# Fitting a helical minibinder to a YdhG-like domain

The site on this bacterial YdhG-like domain-containing protein is a stretch of β-sheet bordered by loops, where aromatic rings lie among charged side chains and exposed backbone. A binder has to cover the rings while giving the polar groups partners to replace the water they lose. All structures and binding effects here are computed estimates that only experiment could confirm.

Target: MIDKTNSFDEYLAHCDENVKNRLILIRNIIKEEAPEAVEKISYGMPTFYLTENLVHFAASKHHIGFYPTPSGVEFVQSELDSYHWSKGAIRFSLYKPIPEELIRKIVRFRVLEVLNKHDNQNKGS

Starting binder, 85 residues: MEKKEKLRELFIELMEVASDEELDEYAEALSELSKFGFQDFDDIIDYLRRHHHHGHFHRRYRRPFRRILNLMGRKFGRRFRRLLR

Computed backbone of the complex, before any changes:
């Protein structure tokens, strides 16, 4: 039953225990790196918002998909040789440890990118 | 049932029935649109309903919307196309 998911806790209720622990870890890392971001559910996925949707992530059958937008993937592209990834998505296998430092790097970059974009818009007035 | 509500139901259904690859493709396209102010399914559906019959998507959004349309068409066929026109 995924008809209507309004919170991270509701999202977790539909997940297996191993997946729940991984999702909680990812969520906590993002909260640490983006303390001013608001967490919500967008598109049926756990999402962090800071002036725009900052990052999304979602559980699949065999991995967790991390969706930091194309610029987030591009920023770490040279570090992705051992991951399945595409222009806007990185897969975290459920059979490997969550890459905590990689996630921190991506989120830190996205926060700076979003805040810099916001500051530049204000300077143009 | 309103077409917008039925479309929302199909977008939600995709999350439940998609393969891993399909879910990544879907979520990637939606995440890309977040950079342009789309935040939720209603934003996506409103844009599609306004612009699909014209065939004219804004250049910035053309690629992610085409990916969403193609995926929904592959997965749902007539169920999806009927709700757009």
């Amino acid at each position: 039953m995924i008809d209507k998911t309004n919170s991270f806790d509701e999202y977790l209720a539909h997940c297996d225990e191993n997946v729940k622990n991984r999702l909680i870890l990812i969520r906590n890392i993002i909260k640490e790196e983006a303390p001013e971001a608001v967490e919500k559910i967008s598109y049926g996925m756990p999402t962090f918002y800071l002036t725009e949707n900052l990052v999304h992530f979602a559980a699949s059958k065999h991995h967790i998909g991390f969706y930091p937008t194309p610029s987030g993937v591009e920023f770490v592209q040279s570090e992705l040789d051992s991951y399945h990834w595409s222009k806007g998505a990185i897969r975290f296998s459920l059979y490997k440890p969550i890459p905590e430092e990689l996630i921190r790097k991506i989120v830190r970059f996205r926060v700076l990118e979003v805040l810099n974009k916001h500051d530049n818009q204000n300077k143009g007035s | 049932m309103e077409k917008k509500e039925k479309l929302r139901e199909l977008f939600i259904e995709l999350m439940e029935v998609a393969s891993d690859e399909e879910l990544d493709e879907y979520a990637e396209a939606l995440s890309e649109l977040s950079k342009f102010g789309f935040q939720d399914f209603d934003d996506i559906i409103d844009y599609l309903r306004r612009h699909h019959h014209h065939g004219h998507f804004h250049r910035r959004y053309r690629r992610p919307f085409r990916r969403i349309l193609n995926l929904m068409g592959r997965k749902f066929g007539r169920r999806f196309r009927r709700l757009l026109r």

Each design makes one edit to the working design, the best binder so far, and is compared with it. Edited positions always belong to the binder.

## Helix 2 and the loop that follows it

Design 1 is F38Y, in the binder loop, where F38 hydrogen-bonds through its backbone to target Y43. Carrying F38Y, the binder is predicted to be impaired in binding. The variant cannot be placed reliably on the target, and the old backbone contact does not explain why an added hydroxyl matters.

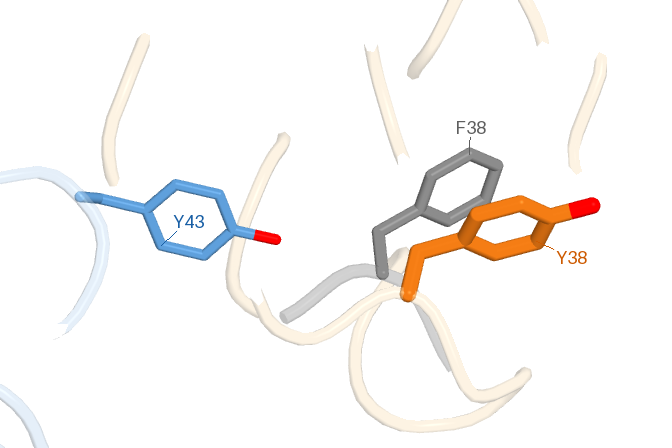
F38Y beside target Y43, with the old side chain gray, the new one orange and target residues blue. Throughout, dashed lines are the polar contacts of just the one model drawn; the discussion ignores those that don't recur across predictions.

Design 2 is S31N, in helix 2, where the serine hydrogen-bonds to the backbone of target Y67 and T69. The variant is predicted to be strongly affinity-lowering. No trustworthy pose emerges. A small hydroxyl this close to the target backbone probably leaves little room for an amide.

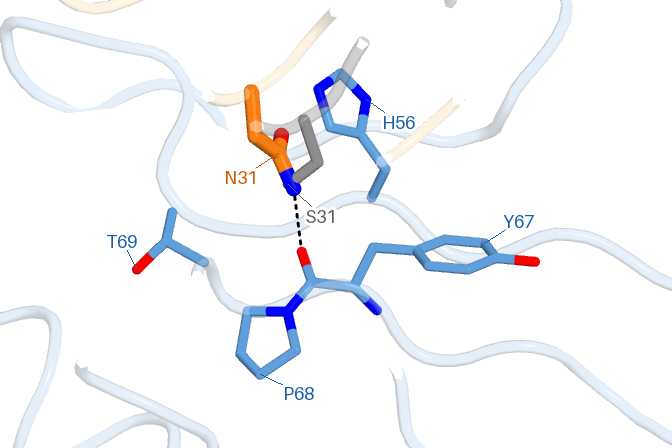
S31N with target H56, Y67, P68 and T69.

Design 3 is L30F, at a helix 2 leucine resting against target Y43. Predicted binding improves, and L30F enters the working design. The phenylalanine keeps the same partner, and its ring plausibly covers the tyrosine better than a branched chain does.

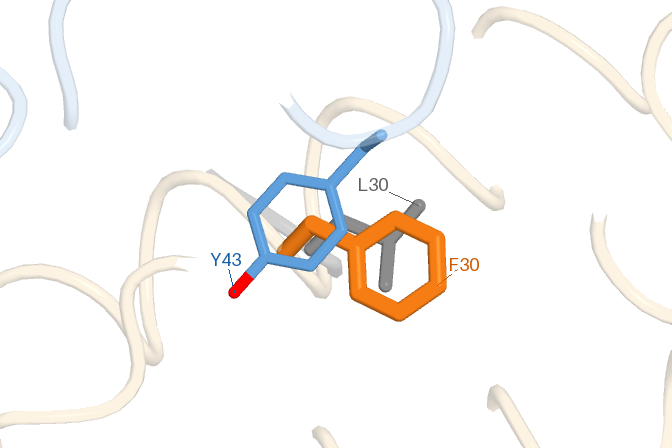
L30F beside target Y43.

Design 4 tries S31N with F30 present, the serine still bonding to the backbone of target Y67 and T69. The edit seems highly unfavorable to predicted binding here too. N31 lies against target H56 without either hydrogen bond, and binder D20 loses its hold on target K61. The larger residue may displace the whole helix.

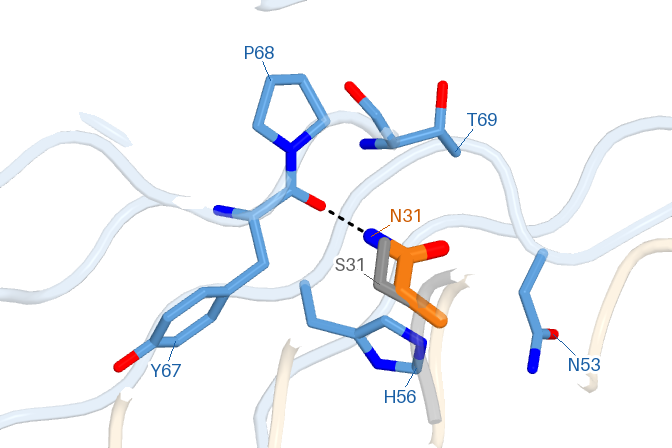
S31N with target N53, H56, Y67, P68 and T69.

Design 5 is D40I, at a loop aspartate that hydrogen-bonds with target Y43, backbone included. When D40I is applied, binding is expected to weaken sharply. The model finds no dependable arrangement. Isoleucine has no polar side chain to offer, and its β-branch may distort the loop.

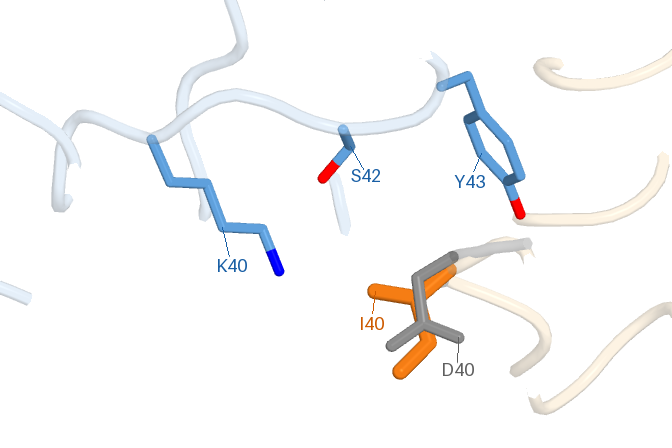
D40I laid onto the earlier pose, with target K40, S42 and Y43.

Design 6 is Q39H. This loop glutamine makes backbone hydrogen bonds to target S42, Y43 and N53, bonds to the N53 backbone, and touches Y49, E52 and N53. The computed verdict is reduced binding. Histidine keeps the packing but loses the bonds to Y43 and the N53 backbone, perhaps because a rigid ring cannot reach as glutamine does.

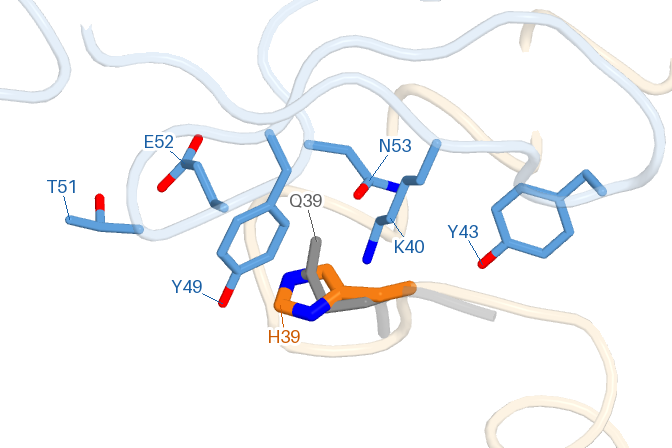
Q39H with target K40, Y43, Y49, E52 and N53.

Design 7 is S31R, again replacing the serine bonded to the backbone of target Y67 and T69. Carrying S31R, the binder is predicted to be severely impaired, and no credible pose is found. Like asparagine, arginine is probably too large for this position.

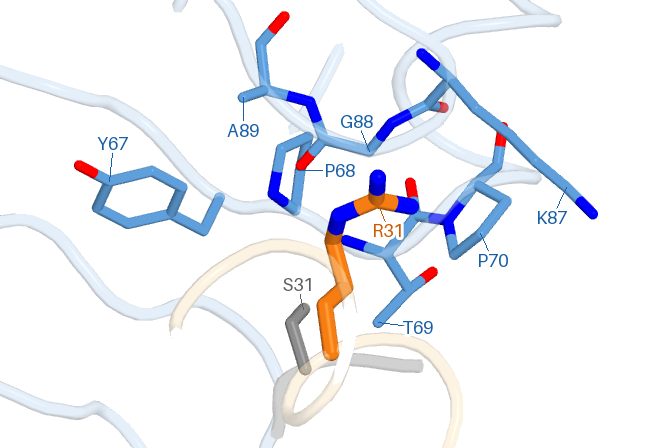
S31R laid onto the earlier pose, with target Y67 to P70 and K87 to A89.

## Helices 1 and 2 across the sheet

Design 8 is S34E, at a helix 2 serine touching target N53. The variant is predicted to be affinity-lowering. E34 hydrogen-bonds to target N53 and H56, but binder M15, S31 and K35 lose contacts with target G44, Y67 and T69, respectively. The long side chain may win its bonds by shifting the helix.

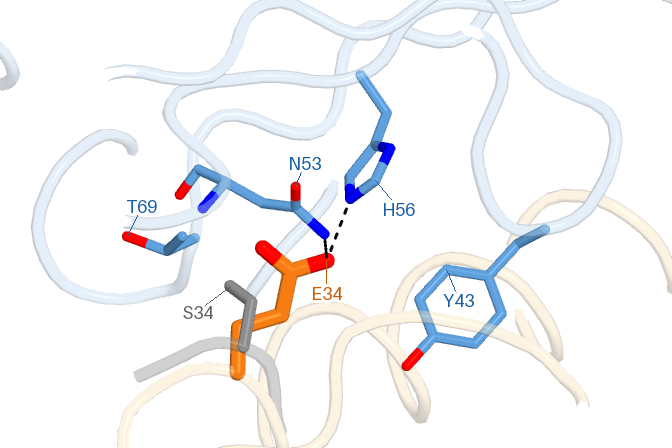
S34E with target Y43, N53, H56 and T69.

Design 9 is M15I, in helix 1, where methionine lies against target G44. Predicted binding deteriorates. Isoleucine still meets G44, while binder S34 loses touch with target N53. A β-branched residue may adapt less well to this surface, though the contacts give little evidence.

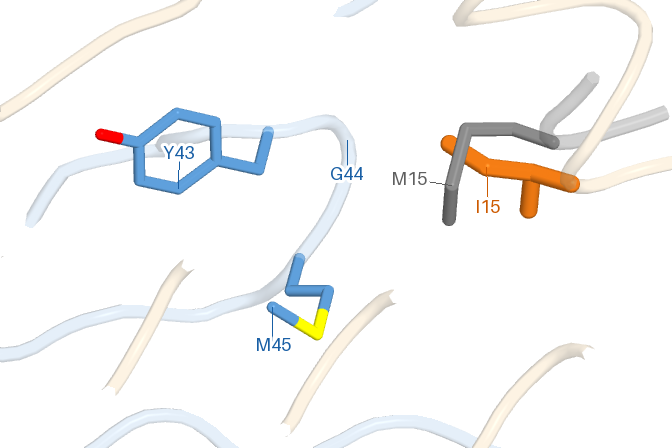
M15I with target Y43, G44 and M45.

Design 10 is D24S. This helix 2 aspartate hydrogen-bonds to target H63 and Y67 and forms a salt bridge with R91, all on strands. The edit seems very unfavorable to modelled binding. Serine only grazes Y67, and binder D20 loses contacts with target S60 and K61. The carboxylate likely anchors this end of the helix, with a reach and charge that serine lacks.

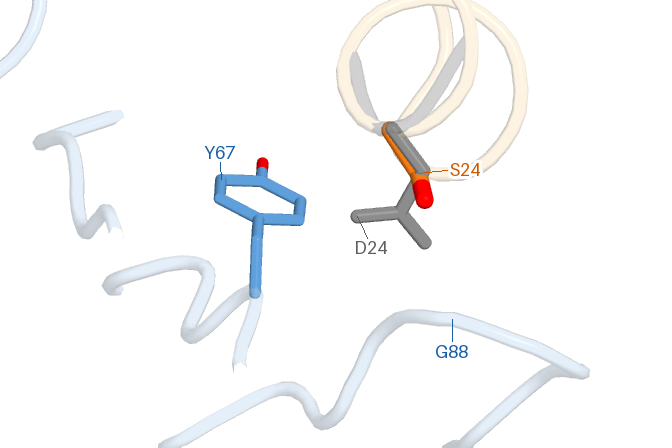
D24S with target Y67 and G88, the old binder laid onto the new pose.

## Around target Y43 and N53

Design 11 is F41P, in helix 3, where the ring leans on target Y43. With F41P applied, binding is expected to weaken. Proline still touches Y43 and gains a backbone hydrogen bond to it, but binder F38 and Q39 lose theirs. Removing the aromatic ring and constraining the backbone probably both contribute.

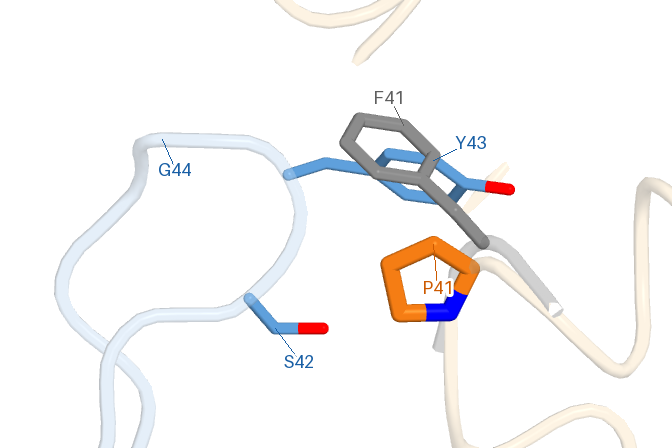
F41P with target S42, Y43 and G44.

Design 12 is S34D, at the serine that touches target N53. The computed verdict is improved binding, and S34D joins L30F in the working design. D34 hydrogen-bonds to target N53 and H56, as glutamate did, and binder S31 again loses its bond to target Y67. This time binder K35 stays against target T69. Being one methylene shorter, aspartate may reach the same partners with less strain.

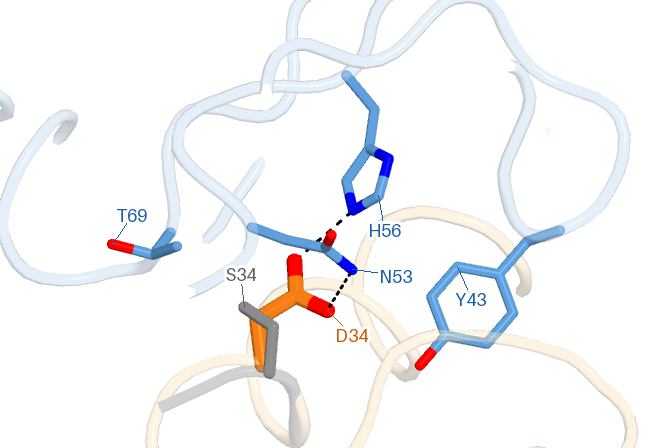
S34D with target Y43, N53, H56 and T69.

Design 13 is F41I, replacing the helix 3 ring that rests on target Y43. Carrying F41I, the binder is predicted to be impaired. Isoleucine hardly reaches the tyrosine. Together with the proline result, this suggests that the position needs a broad ring and that hydrophobicity alone is not enough.

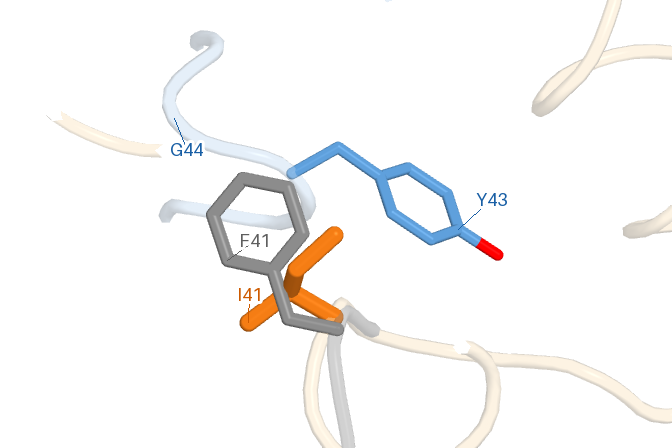
F41I with target Y43 and G44.

Design 14 is M15F, at a methionine that now lies against target M45. The variant is predicted to be roughly affinity-preserving and is not carried forward. F15 touches target Y43 as well as M45, while binder E28 and Q39 lose contacts with target K87 and K40. The gain and losses may cancel. Unlike isoleucine, phenylalanine has no β-branch, which could explain why it is tolerated.

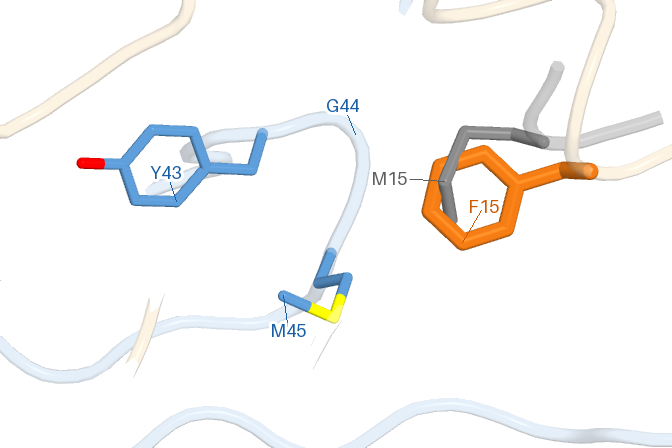
M15F with target Y43, G44 and M45.

## Along helix 2

Design 15 is E21P, near the start of the helix. The glutamate formed a salt bridge with target R91 in the starting binder but now only brushes it. Predicted binding remains comparable, and E21 stays. Proline is similarly marginal to R91. There is probably little to lose here, and a helix's first turn often accepts proline.

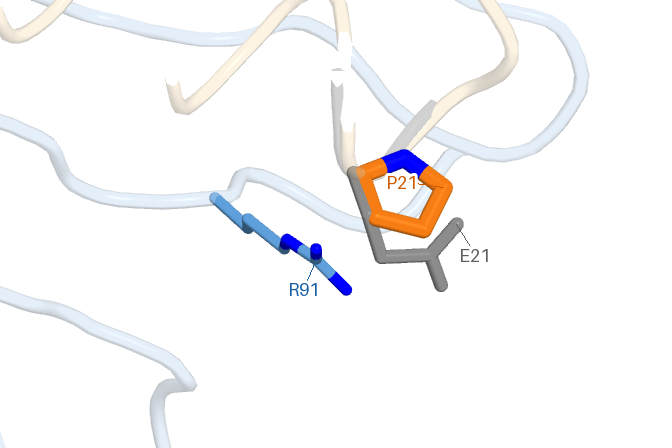
E21P beside target R91.

Design 16 is D34Y, removing the carboxylate bonded to target N53 and H56. The edit seems strongly unfavorable to predicted binding, and the complex cannot be modelled with confidence. A bulky ring presumably overfills a space where even glutamate appears too long.

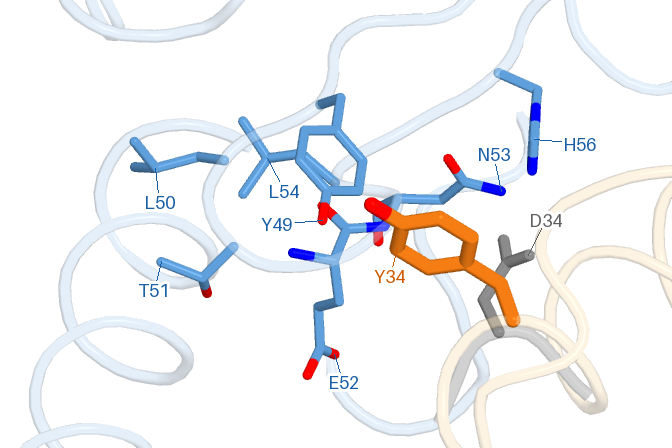
D34Y laid onto the earlier pose, with target Y49 to L54 and H56.

Design 17 is A27N, at an alanine facing target M45 and Y67. When A27N is applied, binding is expected to strengthen, and the edit enters the working design. N27 touches the same residues with no new hydrogen bond of its own, while binder E28 trades contact with target K87 for A89. Better filling of the gap is plausible, but the contacts do not settle the reason.

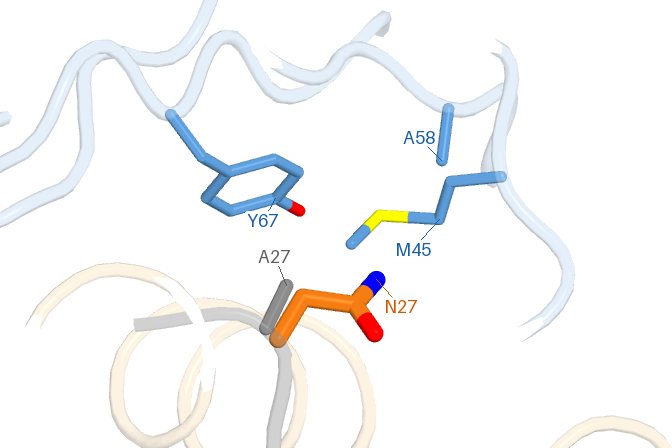
A27N with target M45, A58 and Y67.

Design 18 is K35S. The lysine hydrogen-bonds to target T69 and S71 and forms a salt bridge with E113, but also sits near the positive R110. The computed verdict is essentially unchanged binding, and K35 stays. S35 gives up these contacts and makes a backbone hydrogen bond to target K117. Relief from charge repulsion may offset the lost bonds.

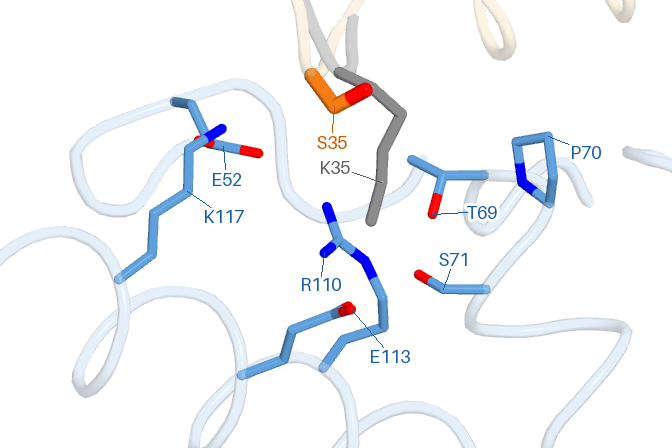
K35S with target T69, S71, R110, E113 and K117.

## The assembled interface

The best binder is design 17, carrying A27N/L30F/S34D. It is predicted to bind far better than the starting binder, with a confidently modelled interface.

Final binder: MEKKEKLRELFIELMEVASDEELDEYNEAFSELDKFGFQDFDDIIDYLRRHHHHGHFHRRYRRPFRRILNLMGRKFGRRFRRLLR

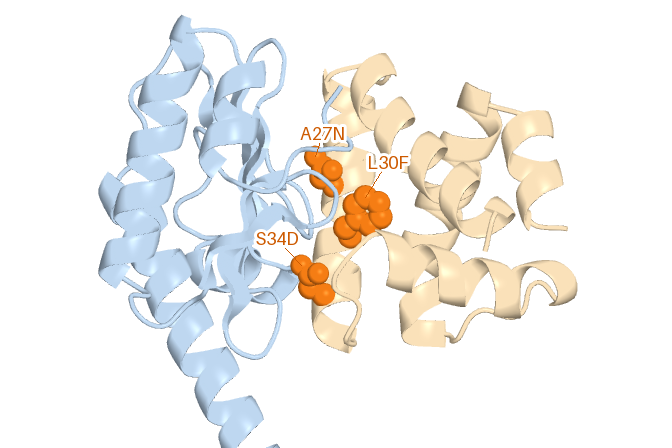
The final complex, with the target pale blue, the binder pale orange and side chains that differ from the start as orange spheres.

## What this target wants from a binder

The predictions favor aromatic cover for target Y43, supplied by binder F30 and F41. They also favor keeping F38, Q39 and D40 in the binder loop that hydrogen-bonds to this tyrosine.

Along binder helix 2, they favor aspartate at 24 for target H63, Y67 and R91, and aspartate at 34 for target N53 and H56. Between these, position 31 does best as a small serine against the target backbone, and position 27 prefers asparagine to alanine over target M45 and Y67. Binder positions 21 and 35 tolerate the edits tried, and position 15 accepts methionine or phenylalanine.

The predictions argue against enlarging binder position 31, going longer than aspartate at 34, removing the carboxylate at 24 or 40, losing the ring at 41, or placing isoleucine at 15. Fit appears to matter as much as the choice of partner, since glutamate and aspartate at 34 bond to the same target residues with opposite predicted effects.